# Mutating a minibinder against a Caenorhabditis RGS domain-containing protein

The target is an RGS domain-containing protein from Caenorhabditis.

Target sequence: MVSFLCFCRSSAAVTPFEPLTAEAVREWAVNFDNLLNSKRGQKEFLSYLKKEHSECNFLFWQSVEKLKAESNQGTVKEMVHTIYHDFLAAEAVMQININATNQGIAREALGNPTPHAFDPVQQEIYGLMKRDSYGRYIRSDSYKELLASFEPEGTNSVTN

Starting minibinder: MASREERVERARRFFRNLRRKARKEKPSKDKIKSFIVKSRWLLYENLEPEDRKKALRDIDKFKKEFRKELTPEEAREALLNLLEIIEKEISQ

In silico complex, binder last:
């Protein structure tokens, strides 16, 4: 629910190439949208998900973000078909698991390709990641080691 | 507004960089999936439909080979060849 509004903000707000800071990394643990609003956060999260063999949900999520940013109608049509056949078709190599209602929505997208054709499907996948793999990432050695790498001066809680 | 030629050159550099990264990474099917997706994004973002069509078909052909249960090492070598072919194709 709140994630819908965060999608809009994440695509707009955090693309500048700024140095990563420990504060930015801590913000990723505050909520999932902070992680998704960070290009470096998405890179680190994807790297973690590959270790778990659970990256297909996030690759789908990112692909829909790219679709939503596309303004050329011919390209939108191509991207909708590509996303469907890569992630949603029964024989998809990177198949994701979605509920029956969203399976129907996904099939309808082929006949009416718009930048927002997969929004409900993306929202389901966002929720799955938020409830499951996001929490595991924030508790992981991957996250902790990254955060620790930015605190060279007596980092172990003394300054917090 | 980047010219068509500038966009083609930028795409070629991105594929060159993807190929270098793919050569250095430990082979795994999960990493190869992300290379497939990133390759599509690069083609859509940087090239006109007529410039990307052949490359997109080559990615689809590669995807069929990926489904045939190649070993991770075989899949990486096929990926490296694909990325080189794409770079060459979009230079024309």
């Amino acid at each position: 629910m709140v994630s819908f509004l965060c999608f809009c903000r994440s695509s707009a707000a955090v693309t500048p190439f700024e140095p990563l800071t420990a504060e930015a990394v801590r913000e990723w643990a505050v909520n999932f949208d902070n992680l998704l609003n960070s290009k470096r956060g998405q890179k680190e999260f994807l790297s973690y998900l590959k270790k778990e063999h659970s990256e297909c949900n996030f690759l789908f999520w990112q692909s829909v973000e790219k679709l939503k940013a596309e303004s050329n109608q011919g390209t939108v049509k191509e991207m909708v078909h590509t996303i469907y056949h890569d992630f949603l078709a029964a024989e998809a190599v990177m198949q994701i698991n979605i509920n029956a209602t969203n399976q129907g929505i996904a099939r309808e997208a082929l006949g009416n390709p718009t930048p927002h054709a997969f929004d409900p499907v993306q929202q389901e996948i966002y929720g799955l990641m938020k409830r499951d793999s996001y929490g595991r990432y924030i508790r992981s050695d991957s996250y902790k080691e990254l955060l620790a790498s930015f605190e060279p001066e007596g980092t172990n809680s003394v300054t917090n | 507004m980047a010219s068509r030629e500038e966009r083609v050159e930028r795409a070629r550099r991105f594929f060159r960089n993807l190929r270098r990264k793919a050569r250095k990474e430990k082979p795994s099917k999960d990493k190869i999936k992300s290379f497939i997706v990133k390759s599509r994004w690069l083609l859509y973002e940087n090239l006109e439909p007529e410039d990307r069509k052949k490359a997109l078909r080559d990615i689809d052909k590669f995807k069929k080979e990926f489904r045939k249960e190649l070993t991770p090492e075989e899949a990486r070598e096929a990926l490296l060849n694909l990325l080189e072919i794409i770079e060459k194709e979009i230079s024309q």

Every structure and binding outcome here is computed, and none has been measured.

## L42A

Problem: What happens when L42A shortens a side chain on the binder's helix 2?

Solution: The variant ranks higher and becomes the incumbent, the best design so far. Neither Leu42 nor Ala42 keeps a consistent contact with the target, so the contacts don't explain the gain.

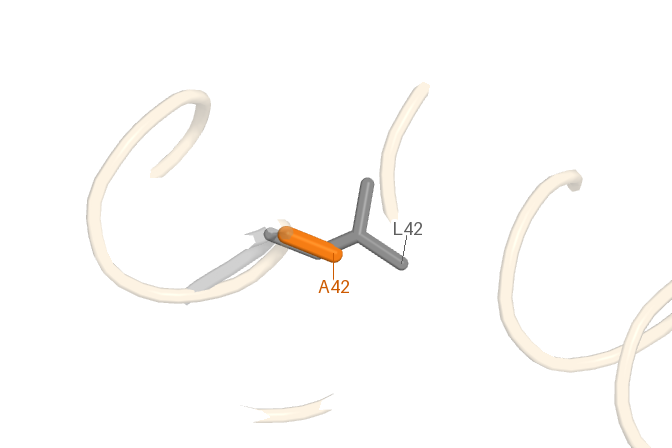
L42A, with the old side chain gray and the new one orange; target residues, blue in other close-ups, are too distant to draw. In every panel, a dashed line is a polar contact in that particular model; the description keeps to bonds found in a majority of the models.

## K38I

Problem: How does K38I, which removes a charge from helix 2, affect the design?

Solution: It is predicted to impair binding severely and is dropped. Binder Lys38 sits near the target's similarly charged Lys50, so isoleucine might be expected to ease repulsion. Yet the variant has no reliable placement on the target, and the cause is unclear.

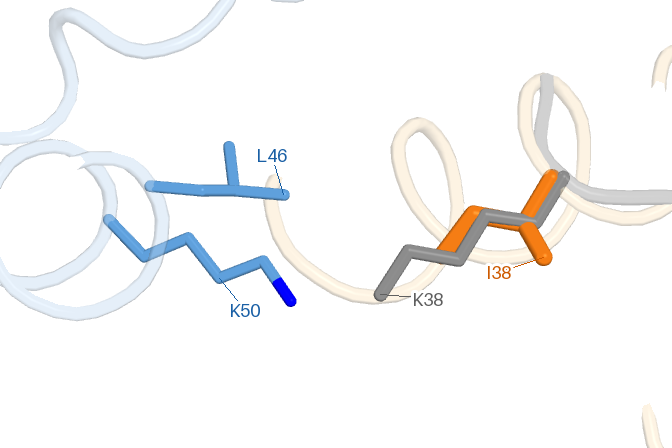
K38I laid onto the earlier design's pose, beside target Leu46 and Lys50.

## W41Q and K63T

Problem: What follows from pairing W41Q on helix 2 with K63T on helix 3?

Solution: Predicted binding is greatly reduced, and the incumbent stays. Binder Trp41 lies against target Gln62, Ser63 and Lys66 and hydrogen-bonds to Ser63, while binder Lys63 forms a salt bridge with target Asp86. The smaller replacements yield no convincing complex, and either could be responsible.

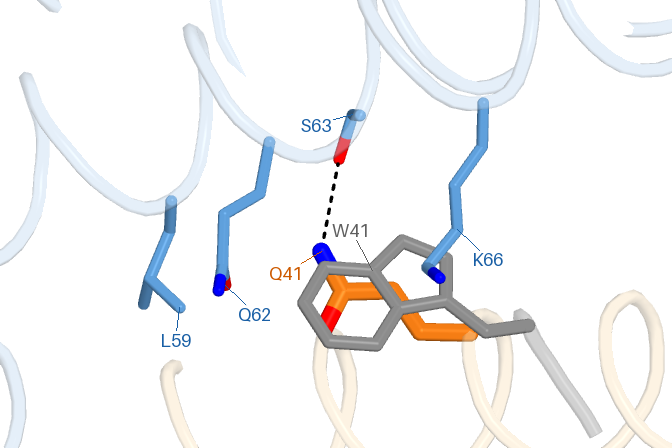
W41Q with target Leu59, Gln62, Ser63 and Lys66.

## F14L and V37I

Problem: How do two hydrophobic swaps fare, F14L on helix 1 and V37I on helix 2?

Solution: The pair is predicted to improve binding, and both are kept. Binder position 14 makes no lasting target contact. Binder Val37 touches target Leu59 and Met94, whereas the larger Ile37 reaches Asp86, Phe87 and Met94.

Nearby, binder Lys33 gains a hydrogen bond to the target's Val93 backbone, and binder Arg40 and Trp41 settle against target Asp86 and Leu59, respectively. Binder Asp30 eases away from target His53 and Glu55, and binder Ser34 loses its hydrogen bond to target Lys50. Fuller packing around Ile37 may explain the gain, though neither mutation is tested alone.

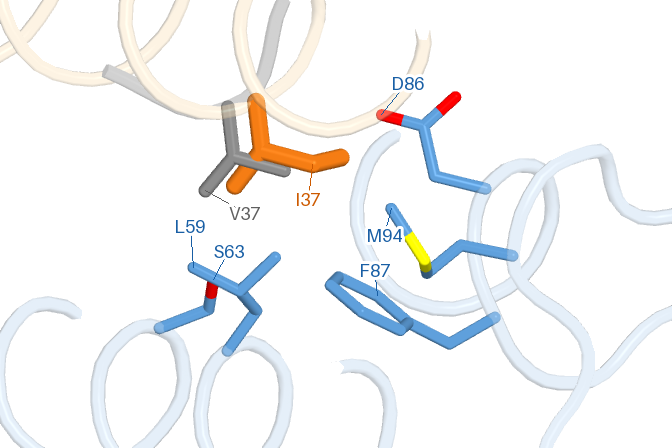
V37I among target Leu59, Ser63, Asp86, Phe87 and Met94.

## I36V

Problem: What does trimming one carbon from helix 2 with I36V do?

Solution: The variant ranks far lower, so Ile36 stays. That binder residue only grazes target Val93, yet with valine no dependable binding mode emerges. So faint a contact hardly explains the loss; perhaps isoleucine also supports the binder's own fold.

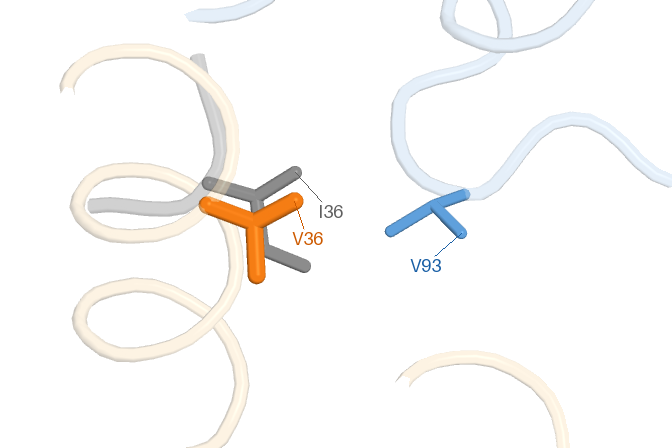
I36V beside target Val93.

## L56N and N81K

Problem: Where do L56N on helix 3 and N81K on helix 4 leave the design?

Solution: It is expected to be a much weaker binder, and the pair is set aside. Binder Leu56 only brushes target Glu78, and binder Asn81 has no regular target partner. The variant cannot be placed with confidence, and the old contacts don't reveal why.

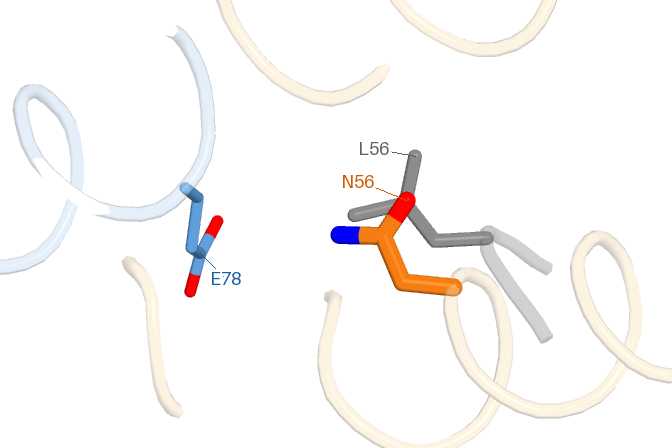
L56N near target Glu78.

## R67E

Problem: What is the effect of R67E, a charge reversal on helix 3?

Solution: It is predicted to destabilize the complex greatly and is rejected. Binder Arg67 rests against target Glu91, forming a salt bridge and a hydrogen bond to its backbone. Glu67 merely skims target Glu91 and Val93, and binder Arg52 loses its packing against target Thr75. Repulsion between the glutamates is a plausible cause.

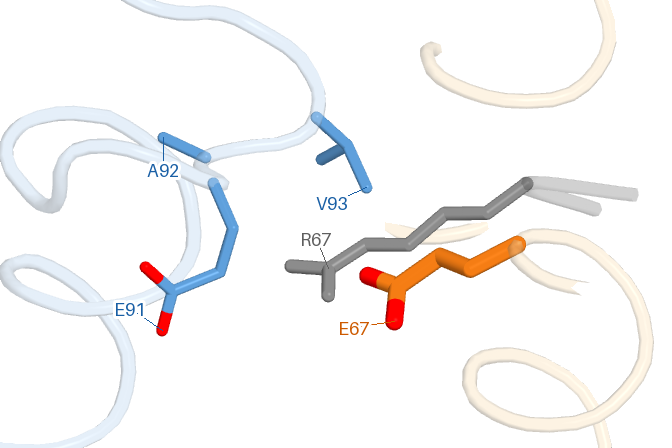
R67E with target Glu91, Ala92 and Val93.

## P49R

Problem: How does the design respond to P49R on helix 3?

Solution: Predicted binding is essentially unchanged, so the incumbent keeps Pro49. The proline lightly touches target Thr75 and Glu78, while arginine makes a salt bridge with Glu78. Binder Arg52 already pairs with that glutamate, which may leave little to gain.

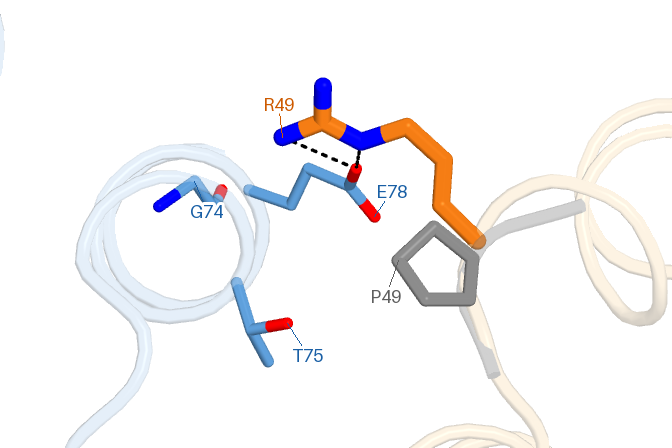
P49R beside target Gly74, Thr75 and Glu78.

## R23E, I37V, E45L and K54E

Problem: What comes of combining R23E on helix 1, I37V and E45L on helix 2, and K54E on helix 3?

Solution: The combination ranks far lower and is discarded. No trustworthy complex is predicted. I37V shortens the side chain lying against target Asp86, Phe87 and Met94, and E45L removes the charge that pairs with target Lys66. Those are plausible costs, but binder positions 23 and 54, though lacking stable target contacts, cannot be ruled out.

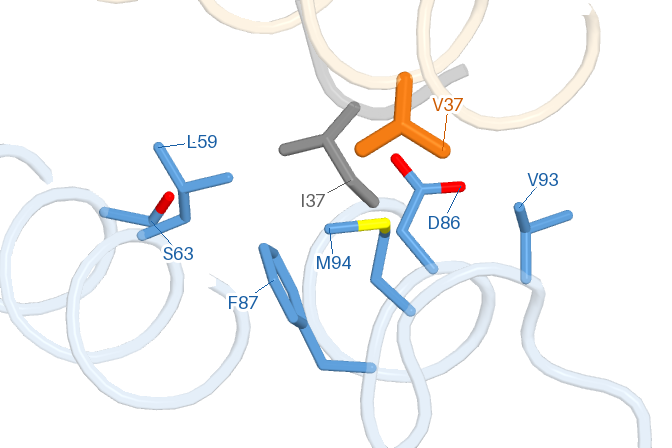
I37V among target Leu59, Ser63, Asp86, Phe87, Val93 and Met94.

## K38I, K54E, L56N and R67M

Problem: What happens when K38I on helix 2 joins K54E, L56N and R67M on helix 3?

Solution: Predicted binding is improved, and all four enter the incumbent. Binder Met67 trades arginine's bonds to target Glu91 for hydrophobic contact with target Val93, which binder Ile36 now also presses against. Binder Ile38 removes a positive charge near target Lys50, binder Glu54 has no settled target contact, and binder Asn56 only grazes target Glu78.

Better packing around Val93 and less repulsion may both help, but no mutation is isolated. Three of the four appeared in much lower-ranking variants, so their effects may depend on context.

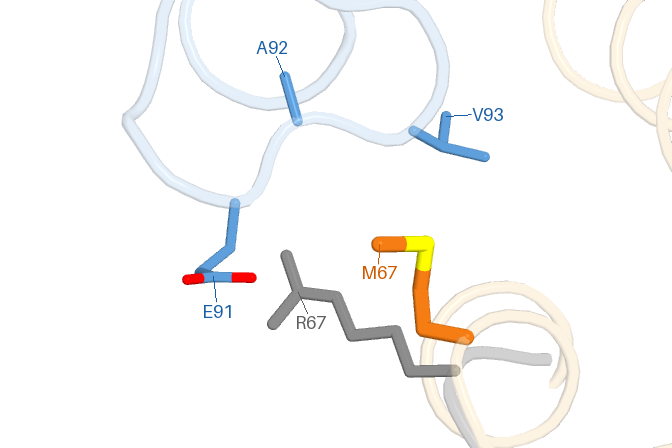
R67M with target Glu91, Ala92 and Val93.

## D30Y, S34H, Y44N and K63E

Problem: How do D30Y, S34H and Y44N on helix 2 fare alongside K63E on helix 3?

Solution: Together they are predicted to impair binding greatly, and none is kept. The binder docks differently. Its Tyr44 lies against target Glu78, Met79 and Thr82, but Asn44 only skims Lys50, His53 and Glu55. Binder position 30 moves the opposite way, and binder position 34 switches from target Lys50, its hydrogen-bond partner again in the incumbent, to Thr82 and Asp86. K63E loses the salt bridge to target Asp86. Removing the tyrosine and lysine anchors may permit this shift.

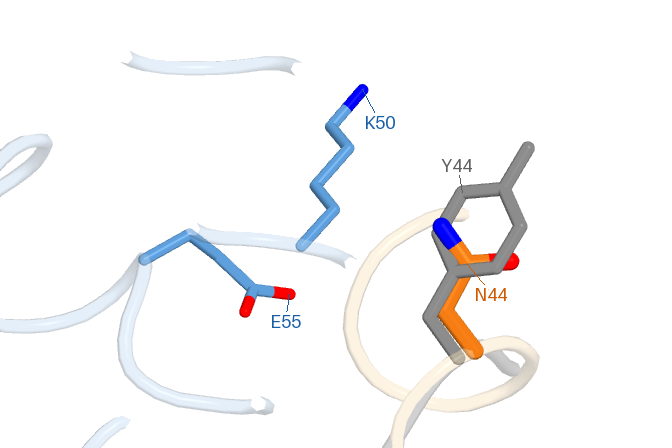
Y44N, with the old binder laid onto the new pose, near target Lys50 and Glu55.

## K63Y

Problem: What does an aromatic ring do on helix 3, introduced by K63Y?

Solution: The variant is expected to be a far weaker binder, so Lys63 remains. Binder Tyr63 still touches target Val93, but replaces the salt bridge to target Asp86 with a hydrogen bond and packing. Binder Ile36 and Tyr44 also lose their packing against target Val93 and Thr82, respectively. This suggests that the positive charge matters here.

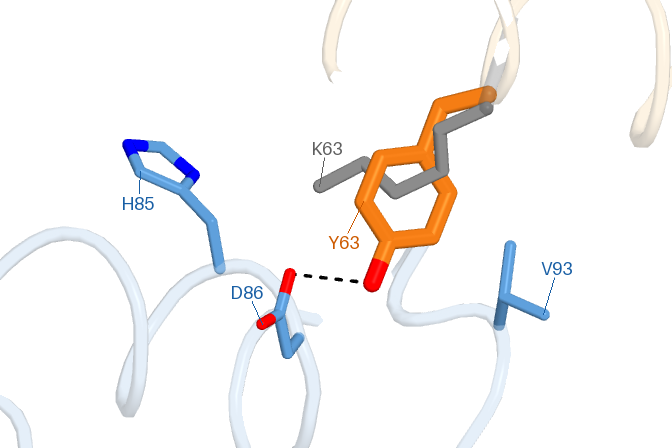
K63Y with target His85, Asp86 and Val93.

## R40Y and R52H

Problem: What results from replacing two arginines, with R40Y on helix 2 and R52H on helix 3?

Solution: Predicted binding is sharply reduced, and both arginines stay. Binder Arg40 forms a salt bridge with target Asp86, and binder Arg52 with target Glu78. Tyrosine and mostly neutral histidine are poor substitutes for those charges, which may be why no credible complex emerges.

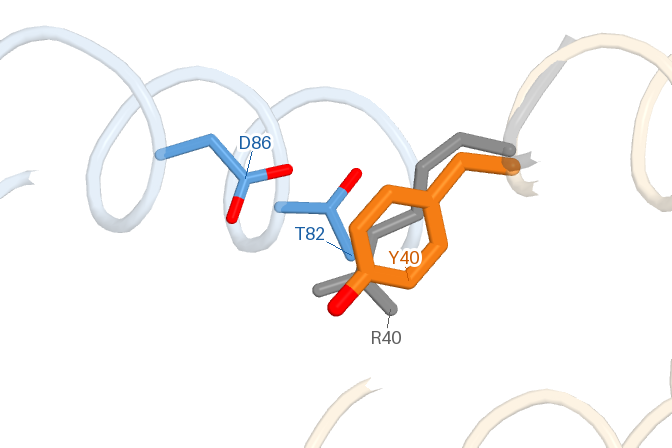
R40Y laid onto the earlier design's pose, beside target Thr82 and Asp86.

## P49N and R52Q

Problem: How does helix 3 take to two amide side chains, from P49N and R52Q?

Solution: This variant ranks far below the incumbent and is dropped. Its position on the target is uncertain. Glutamine cannot reproduce binder Arg52's salt bridge to target Glu78, and may be too short to hydrogen-bond to target Thr75. Replacing the binder's proline could also contribute.

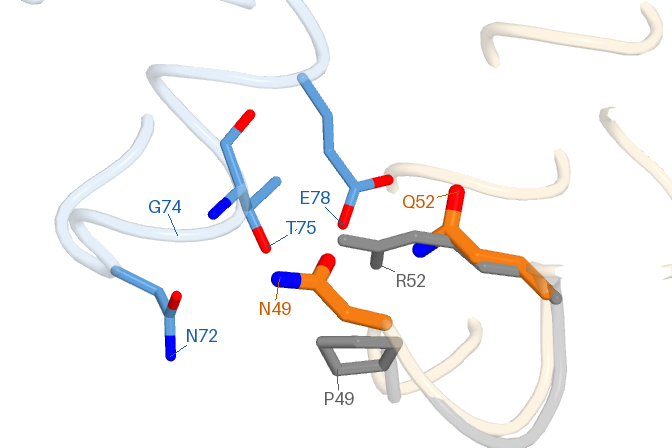
R52Q and P49N laid onto the earlier design's pose, near target Asn72, Gly74, Thr75 and Glu78.

## E45L and F66L

Problem: What do two leucines do, from E45L on helix 2 and F66L on helix 3?

Solution: They are predicted to destabilize the complex, and the incumbent stands. Binder Leu45 still touches target Lys66 but gives up glutamate's salt bridge. Binder Leu66 loses the contact that phenylalanine makes with target Val93. Either loss could explain the decline.

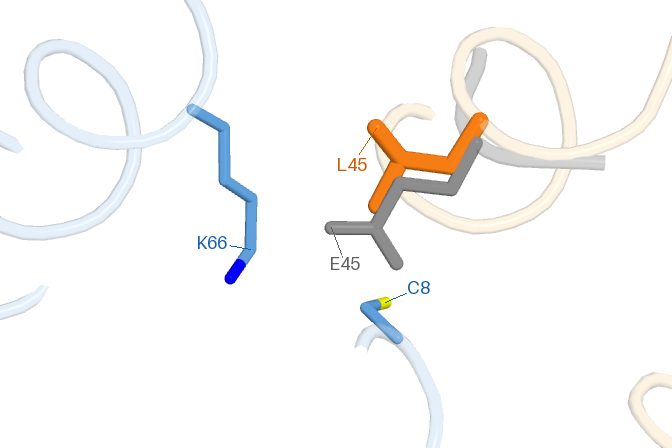
E45L with target Cys8 and Lys66.

## The resulting design and what the target wants

The best design carries F14L, V37I, K38I, L42A, K54E, L56N and R67M. It ranks far higher than the start, and its interface is confidently predicted.

Final sequence: MASREERVERARRLFRNLRRKARKEKPSKDKIKSFIIISRWALYENLEPEDRKEANRDIDKFKKEFMKELTPEEAREALLNLLEIIEKEISQ

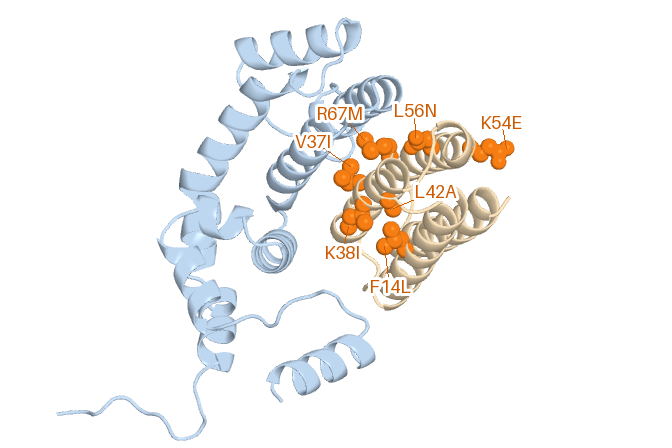
The final complex, with the target pale blue, the binder pale orange and side chains that differ from the start as orange spheres.

The predictions favor bulky hydrophobic and aromatic side chains along binder helix 2. Ile37 fits against target Leu59, Phe87 and Met94, while Trp41 and Tyr44 combine packing with hydrogen bonds to target Ser63 and Thr82, respectively. Binder Ile36, Phe66 and Met67 gather around Val93 on a target loop.

They also favor complementary charges: binder Arg40 and Lys63 opposite target Asp86, binder Arg52 opposite target Glu78, and binder Glu45 opposite target Lys66. Of these, only Lys63 is tested by a single mutation.

The predictions argue against removing those charges, shrinking the aromatic anchors or Ile36, and placing an acid at binder position 67. An extra salt bridge from binder position 49 brings no clear predicted gain.